# Tuning a minibinder against a PatA-like N-terminal domain

The binder covers a surface that runs from a helical patch, where hydrophobic side chains lie near acidic ones, to a group of strands and loops. The target is a bacterial PatA-like N-terminal domain-containing protein, possibly just one domain of it. The binder has 72 residues, forming two helices joined by a loop.

Target sequence: MTQDYKPLKDIVDEIGRLHRSRVTGTLFVATGENKSAQILFEDGEITSIYFFNRHGREALEKMSTIKVGRYRFQEGFTPVRKRVDLPDTAVIIEKLEKICGEESSFKTVQSPGPGGEISEEDKSVLEKCLVEYIGPMAAIVCEDYFHGEMELQDIVEKLALEIPSPQQAIKFREEVLKKLG

Starting binder: SPELEELKKRLRRAKRLMRRHRRRFKRYMRRLRESGMLTEEEQEEWEKEIRKLMKRYRRYIRELKRKIKELQ

Co-folded model of the target and the binder:
Amino acid sequence: MTQDYKPLKDIVDEIGRLHRSRVTGTLFVATGENKSAQILFEDGEITSIYFFNRHGREALEKMSTIKVGRYRFQEGFTPVRKRVDLPDTAVIIEKLEKICGEESSFKTVQSPGPGGEISEEDKSVLEKCLVEYIGPMAAIVCEDYFHGEMELQDIVEKLALEIPSPQQAIKFREEVLKKLG
Amino acid sequence: SPELEELKKRLRRAKRLMRRHRRRFKRYMRRLRESGMLTEEEQEEWEKEIRKLMKRYRRYIRELKRKIKELQ
């Protein structure tokens, strides 16, 4: 009623504009399927992405499912101790633009994975395991710990401490170690 | 009574975690509400999930209090 839904391309164009304008704040998106996304900017650089109960790289991938949405930028610093493990802002925009306009791109094989301390697959496993014990809050909790240069084993210990029952925390650690193998 | 002290430690920790999770949730929901983009369905889903998490904490806290009482 107050704002027409816009196609994903318009949302991606807005992200690009916000990047070029060096804004600090949050781009809020309400999708036509009744989910929200948040893209956090600091001096034009994307520092975090949320999509409903997903965060970081998973949330970025879920943005490809957006067909239409309403959006609004809100100025204001959101404290994030460190940038989430996301590609550079320009790479994020390029990925989203590719999703919108597939015909105009041949494969640009970018394999940036310098073996960082914790991979996106590792982050996904940790979050999925944690969801079983604290629900969708897992995504929010994981952001607190994925930003640093902590070793995977240290992150697992920190996340286990967010689970109230020690017995469940032990099960969490066992599941994580089995899946990360 | 080392067992009693350990249970008291766990009780204090559980209460802190409950408060910490509640604060995280309130902050996140405030950001969504101020945006004007929080959908009614999404708000209901989040409220349901935080109630589940708080129930898990309350159940665990009750068990700790019961065990502490048995050892006193």

All structures and binding outcomes here are computational predictions, with nothing measured in an assay. Each step alters the working design, the best so far, and is compared with it.

## Step 1

Q: Does p.Phe25Ile confer improved predicted recognition of the target?

A: No, predicted recognition worsens, so Phe25 stays. Its ring, on the binder's first helix, rests against target Met137. With isoleucine, the complex cannot be modelled reliably. A shorter, branched side chain may fit the methionine less well, and it is less suited to a helix.

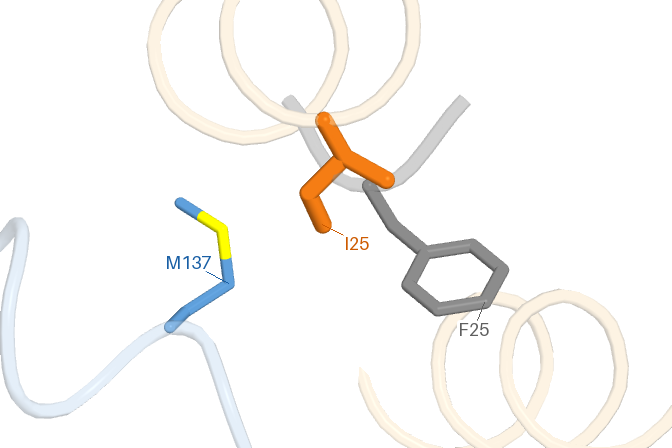
p.Phe25Ile beside target Met137, with the old side chain gray, the new one orange and target residues blue. In every panel, a dashed line is a polar contact in that particular model; some don't hold up in repeat predictions, and the text doesn't count them.

## Step 2

Q: Could p.Arg13Trp/p.Arg24Val weaken the predicted interaction?

A: Yes, it likely weakens it, and the pair is dropped. In the first helix, Arg13 hydrogen-bonds to the backbone of target Leu161, Ile163 and Pro164. Arg24 lies over target Met137 and Val141 and forms salt bridges with Asp144 and Glu162. The variant has no dependable placement. Valine cannot pair with acids and tryptophan adds bulk, so either could be responsible.

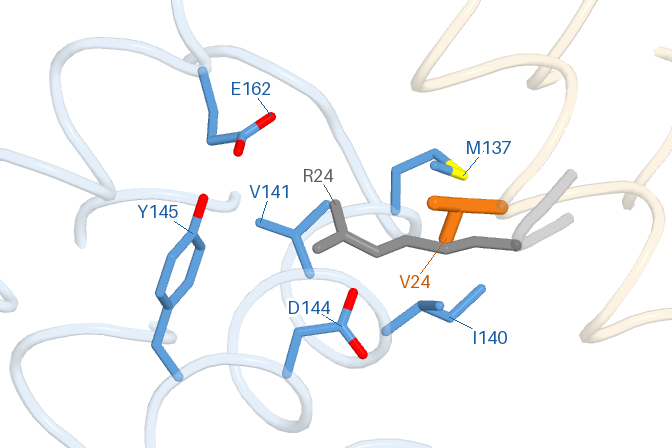
p.Arg24Val with target Met137, Ile140, Val141, Asp144, Tyr145 and Glu162.

## Step 3

Q: How should p.Phe25Ile/p.Leu53Phe be ranked against the working design in predicted binding?

A: Below it, so the working design stands. Leu53, on the second helix, touches target Ile134 and shares Met137 with binder Phe25. Moving the ring across to position 53 leaves the binding mode uncertain. Since p.Phe25Ile already scores poorly alone, this shows only that Phe53 does not rescue it.

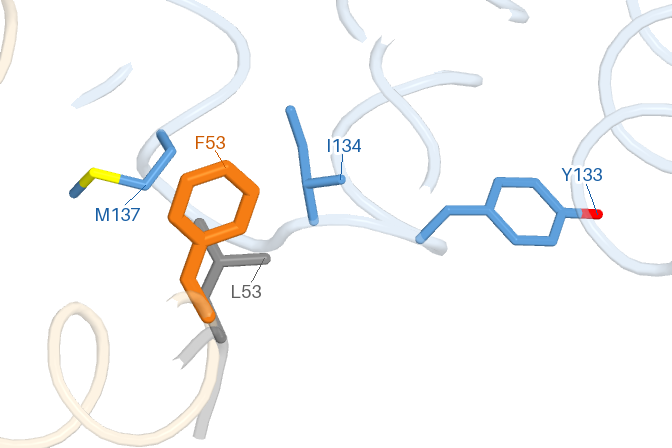
p.Leu53Phe with target Tyr133, Ile134 and Met137.

## Step 4

Q: Claim: the p.Arg13Ala variant and the working design are predicted to bind about equally. True or false?

A: True, about equally, and Arg13 is retained. Alanine gives up the hydrogen bonds to the target backbone and the contact with target Leu161, making no lasting contact of its own. Those interactions therefore seem to contribute little, perhaps because water can satisfy the same backbone groups.

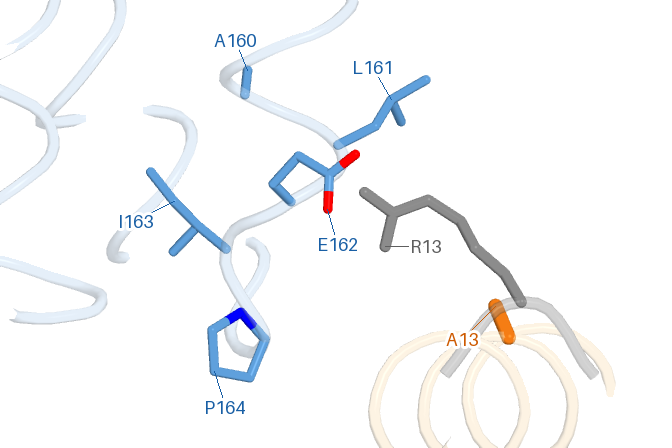
p.Arg13Ala beside target residues Ala160 to Pro164.

## Step 5

Q: Would ordering p.Arg20Met/p.Glu41Gly give me a better binder than I have now?

A: No, a worse one is expected, and neither substitution is kept. Arg20, in the first helix, forms a salt bridge with target Glu162, while Glu41, early in the second, hydrogen-bonds to target Asn34. The variant cannot be positioned with certainty. Methionine lacks the charge, and glycine both removes a side chain and tends to loosen helices. Their effects cannot be separated here.

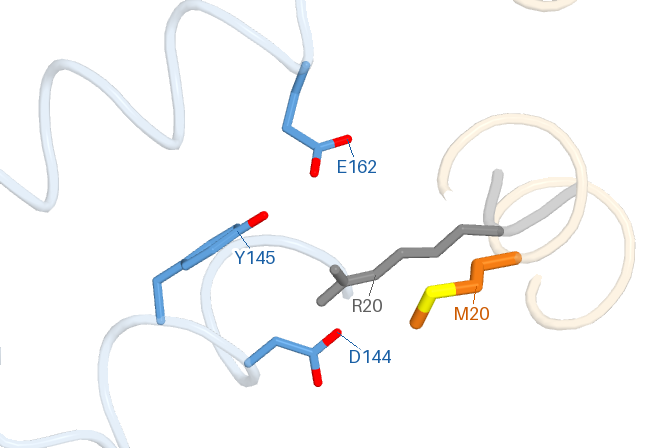
p.Arg20Met with target Asp144, Tyr145 and Glu162.

## Step 6

Q: Does p.Arg31Glu/p.Glu42Asp improve recognition in the prediction?

A: No, predicted recognition worsens, and the pair is set aside. Arg31, late in the first helix, hydrogen-bonds to target Gln38. Glu42, in the second, hydrogen-bonds to target Ser36 and touches Lys35 and Phe52. No trustworthy arrangement emerges for the variant. The charge reversal, aspartate's shorter reach, or both may be the cause.

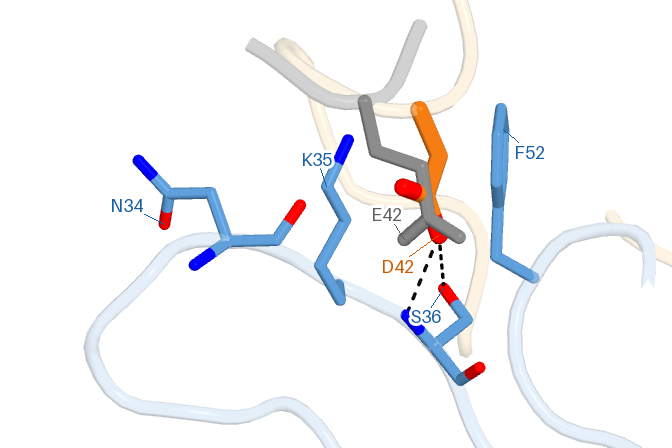
p.Glu42Asp with target Asn34, Lys35, Ser36 and Phe52.

## Step 7

Q: Could p.Arg13Leu/p.Arg31Met weaken the modelled interaction?

A: Yes, it likely does, so both arginines remain. Neither hydrophobic replacement can supply the original hydrogen bonds, from Arg13 to the target backbone and from Arg31 to target Gln38, and the complex is poorly defined. Because position 13 tolerates alanine, suspicion leans toward losing Arg31, although leucine could bring its own penalty.

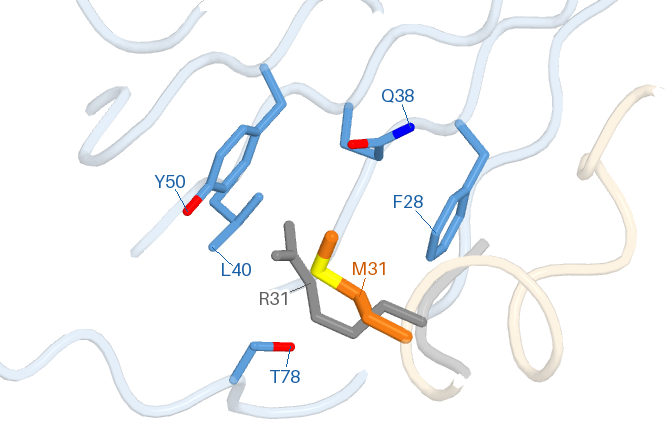
p.Arg31Met with target Phe28, Gln38, Leu40, Tyr50 and Thr78.

## Step 8

Q: Where should p.Glu34Asn/p.Trp46Gln rank against the working design in predicted binding?

A: Far above it, and this becomes the working design. Binder Glu34, near the first helix's end, makes a backbone hydrogen bond with target Arg72, which the asparagine only grazes. Trp46, in the second helix, lies against target Phe52, Asn53, Pro136 and Ile140, whereas glutamine just brushes target Asn34 and Pro136.

The binder also shifts. Its Leu17 reaches target Pro164, and its His21 meets Met137 and hydrogen-bonds to the Glu162 side chain instead of the backbone. Binder Arg13 stops resting on Leu161, and binder Tyr28 loses a hydrogen bond to the Phe52 backbone. Removing the bulky indole may let the helices settle better, but neither substitution is tested alone.

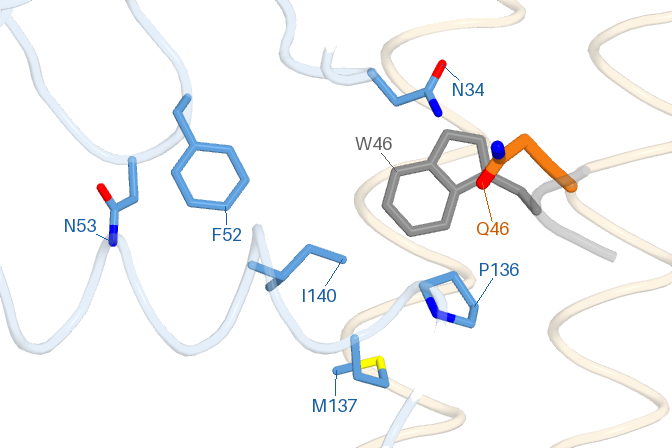
p.Trp46Gln with target Asn34, Phe52, Asn53, Pro136, Met137 and Ile140.

## Step 9

Q: Claim: p.Asn34Glu/p.Leu38Ile and the working design have about equal predicted binding. True or false?

A: True, so the working design is unchanged. Binder Asn34 and the loop residue Leu38 only skim target Arg72 and Arg70, respectively, and neither replacement holds a contact. Binder Phe25 also loses touch with target Pro136. Restoring Glu34 at no evident cost hints that Gln46 matters more in step 8, though the accompanying isoleucine clouds the comparison.

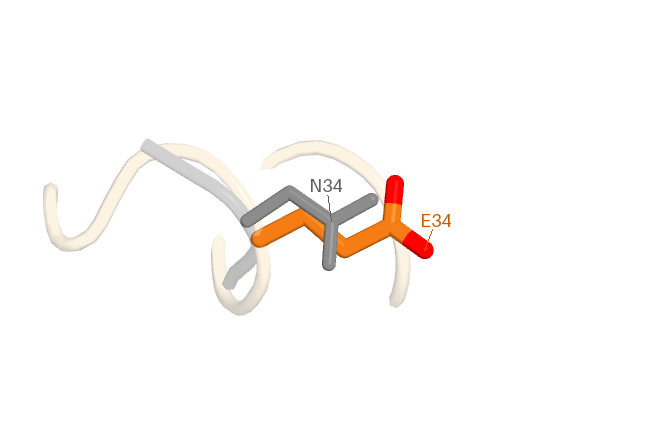
p.Asn34Glu, with no target residue close enough to draw.

## Step 10

Q: Would ordering p.Ala14Val/p.Gly36Ala give me a better binder?

A: No, a far worse one is predicted, and both are discarded. Ala14, in the first helix, has only marginal contact with target Pro164, as does Gly36, in the loop, with target Arg72. The variant finds no convincing position, which such faint contacts do not explain. The turn may need a backbone shape that glycine permits, or valine may crowd its neighbours.

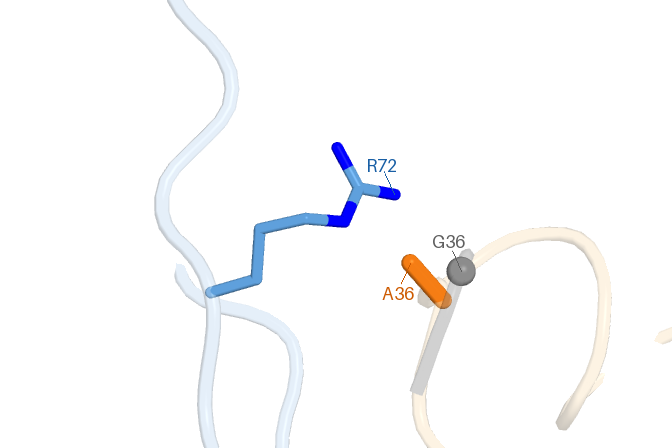
p.Gly36Ala near target Arg72, with the variant overlaid on the earlier design's pose.

## Step 11

Q: Does p.Tyr28Gln/p.Leu38Gln confer improved predicted recognition?

A: No, predicted recognition worsens sharply, and the pair is rejected. Tyr28, in the first helix, now hydrogen-bonds to the backbone of target Asn34 and Lys35 and rests against them, Phe52 and Ile140. Leu38 has just its light contact with target Arg70. How the variant would sit is unclear. Losing the ring could matter, as could making the loop leucine polar.

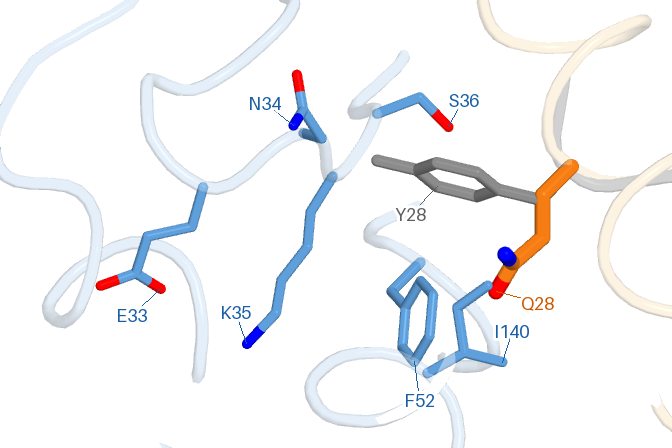
p.Tyr28Gln with target Glu33 to Ser36, Phe52 and Ile140, the variant overlaid on the earlier design's pose.

## Step 12

Q: Could p.Leu38Lys weaken the predicted interaction?

A: Yes, it likely weakens it greatly, so Leu38 stays. Leucine hardly meets target Arg70, yet lysine leaves the complex unresolved. Repulsion from that arginine is possible. However, isoleucine is tolerated in step 9 and neutral glutamine features in the large loss of step 11, suggesting that a hydrophobic residue here supports the binder's own loop.

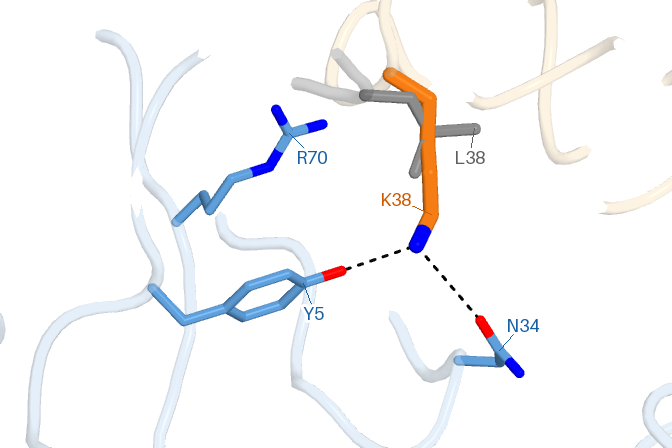
p.Leu38Lys with target Tyr5, Asn34 and Arg70.

## Step 13

Q: How should p.Tyr28His be ranked against the working design in predicted binding?

A: Above it, and the substitution is carried forward. Histidine keeps tyrosine's contacts with target Phe52 and Ile140 but gives up those with target Asn34 and Lys35, hydrogen bonds included. The contacts alone do not explain the gain. A smaller ring may fit more easily while preserving a flat face that glutamine lacks.

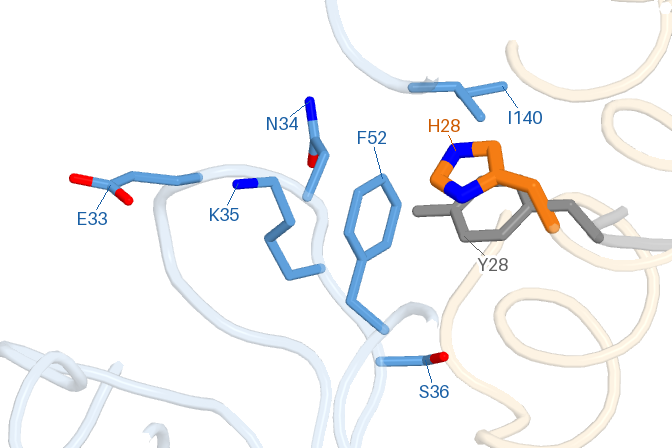
p.Tyr28His with target Glu33 to Ser36, Phe52 and Ile140.

## Step 14

Q: Claim: p.Arg10Asp/p.Met37Leu and the working design are predicted to bind about equally. True or false?

A: False; the variant is predicted to bind better and becomes the working design. Arg10, in the first helix, leans on target Pro166, which aspartate scarcely reaches. In the loop, Met37 lies against target Val29, Ala30, Arg70 and Tyr71, with a backbone hydrogen bond to Arg70. Leucine keeps these and adds target Phe28 and Arg72, while binder Arg24 loses contact with target Ile140. A snugger fit on the strands is plausible, but reducing the first helix's dense positive charge could also help.

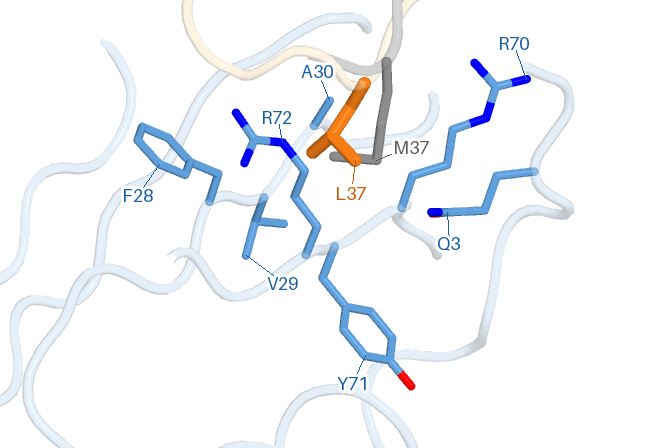
p.Met37Leu with target Gln3, Phe28 to Ala30 and Arg70 to Arg72.

## Step 15

Q: Would ordering p.Ser35Glu/p.Glu49Ala give me a better binder than I have now?

A: No, a worse one is expected, so neither is adopted. Ser35, ending the first helix, sits against target Phe28 and makes a backbone hydrogen bond with Arg72. Glutamate loses that bond and only brushes target Phe28 and Gln38. In the second helix, Ala49 touches target Pro136 as Glu49 does.

The binder moves: its Arg24 gains a salt bridge with target Glu162, but its Arg31 loses a hydrogen bond to the Phe52 backbone and its Leu32 leaves target Asn34 and Ser36. The larger, charged residue at 35 may dislodge this end, though an effect of Ala49 cannot be excluded.

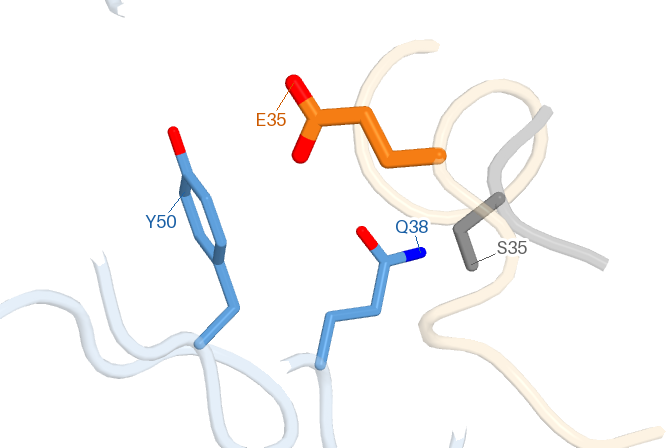
p.Ser35Glu near target Gln38 and Tyr50, with the old binder overlaid on the new pose.

## The resulting design

The best design, from step 14, carries p.Arg10Asp/p.Tyr28His/p.Glu34Asn/p.Met37Leu/p.Trp46Gln. Its interface is modelled with confidence, and its predicted binding is far better than that of the start.

Final binder: SPELEELKKDLRRAKRLMRRHRRRFKRHMRRLRNSGLLTEEEQEEQEKEIRKLMKRYRRYIRELKRKIKELQ

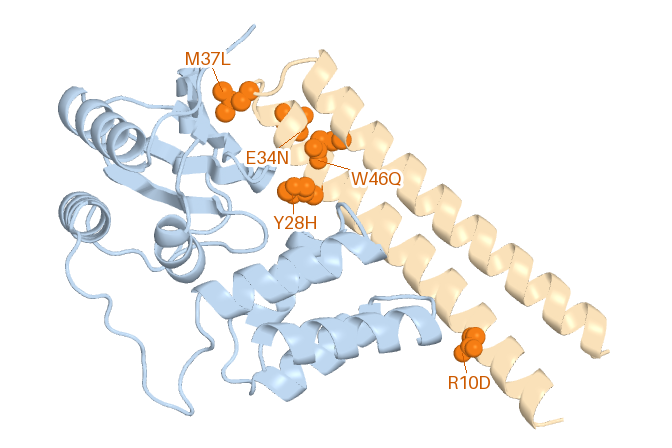
The whole final complex, with the target pale blue, the binder pale orange and side chains that differ from the start as orange spheres.

## What this target wants

At the helical patch, the predictions favor hydrophobic side chains around target Ile134, Pro136 and Met137, supplied by binder Phe25, Ile50 and Leu53. Binder Arg20 and Arg24 pair with target Glu162 and Asp144, and His21 hydrogen-bonds to Glu162. Binder Leu17, Tyr57 and Tyr60 cover target Pro164.

Toward the strands, the predictions favor a compact ring at binder position 28 against target Phe52 and Ile140, and leucine at 37 across the strands. Binder Arg31 bonds to the target Phe52 backbone, and Glu42 pairs with target Arg70. A small residue at 35, glycine at 36, a hydrophobic residue at 38 and glutamine at 46 complete the favored pattern, although much of this evidence comes from paired substitutions.

The clearest things to avoid are isoleucine at binder position 25 and lysine at 38. Removing the arginines at 20, 24 or 31 also looks risky, whereas Arg13 appears dispensable despite its hydrogen bonds.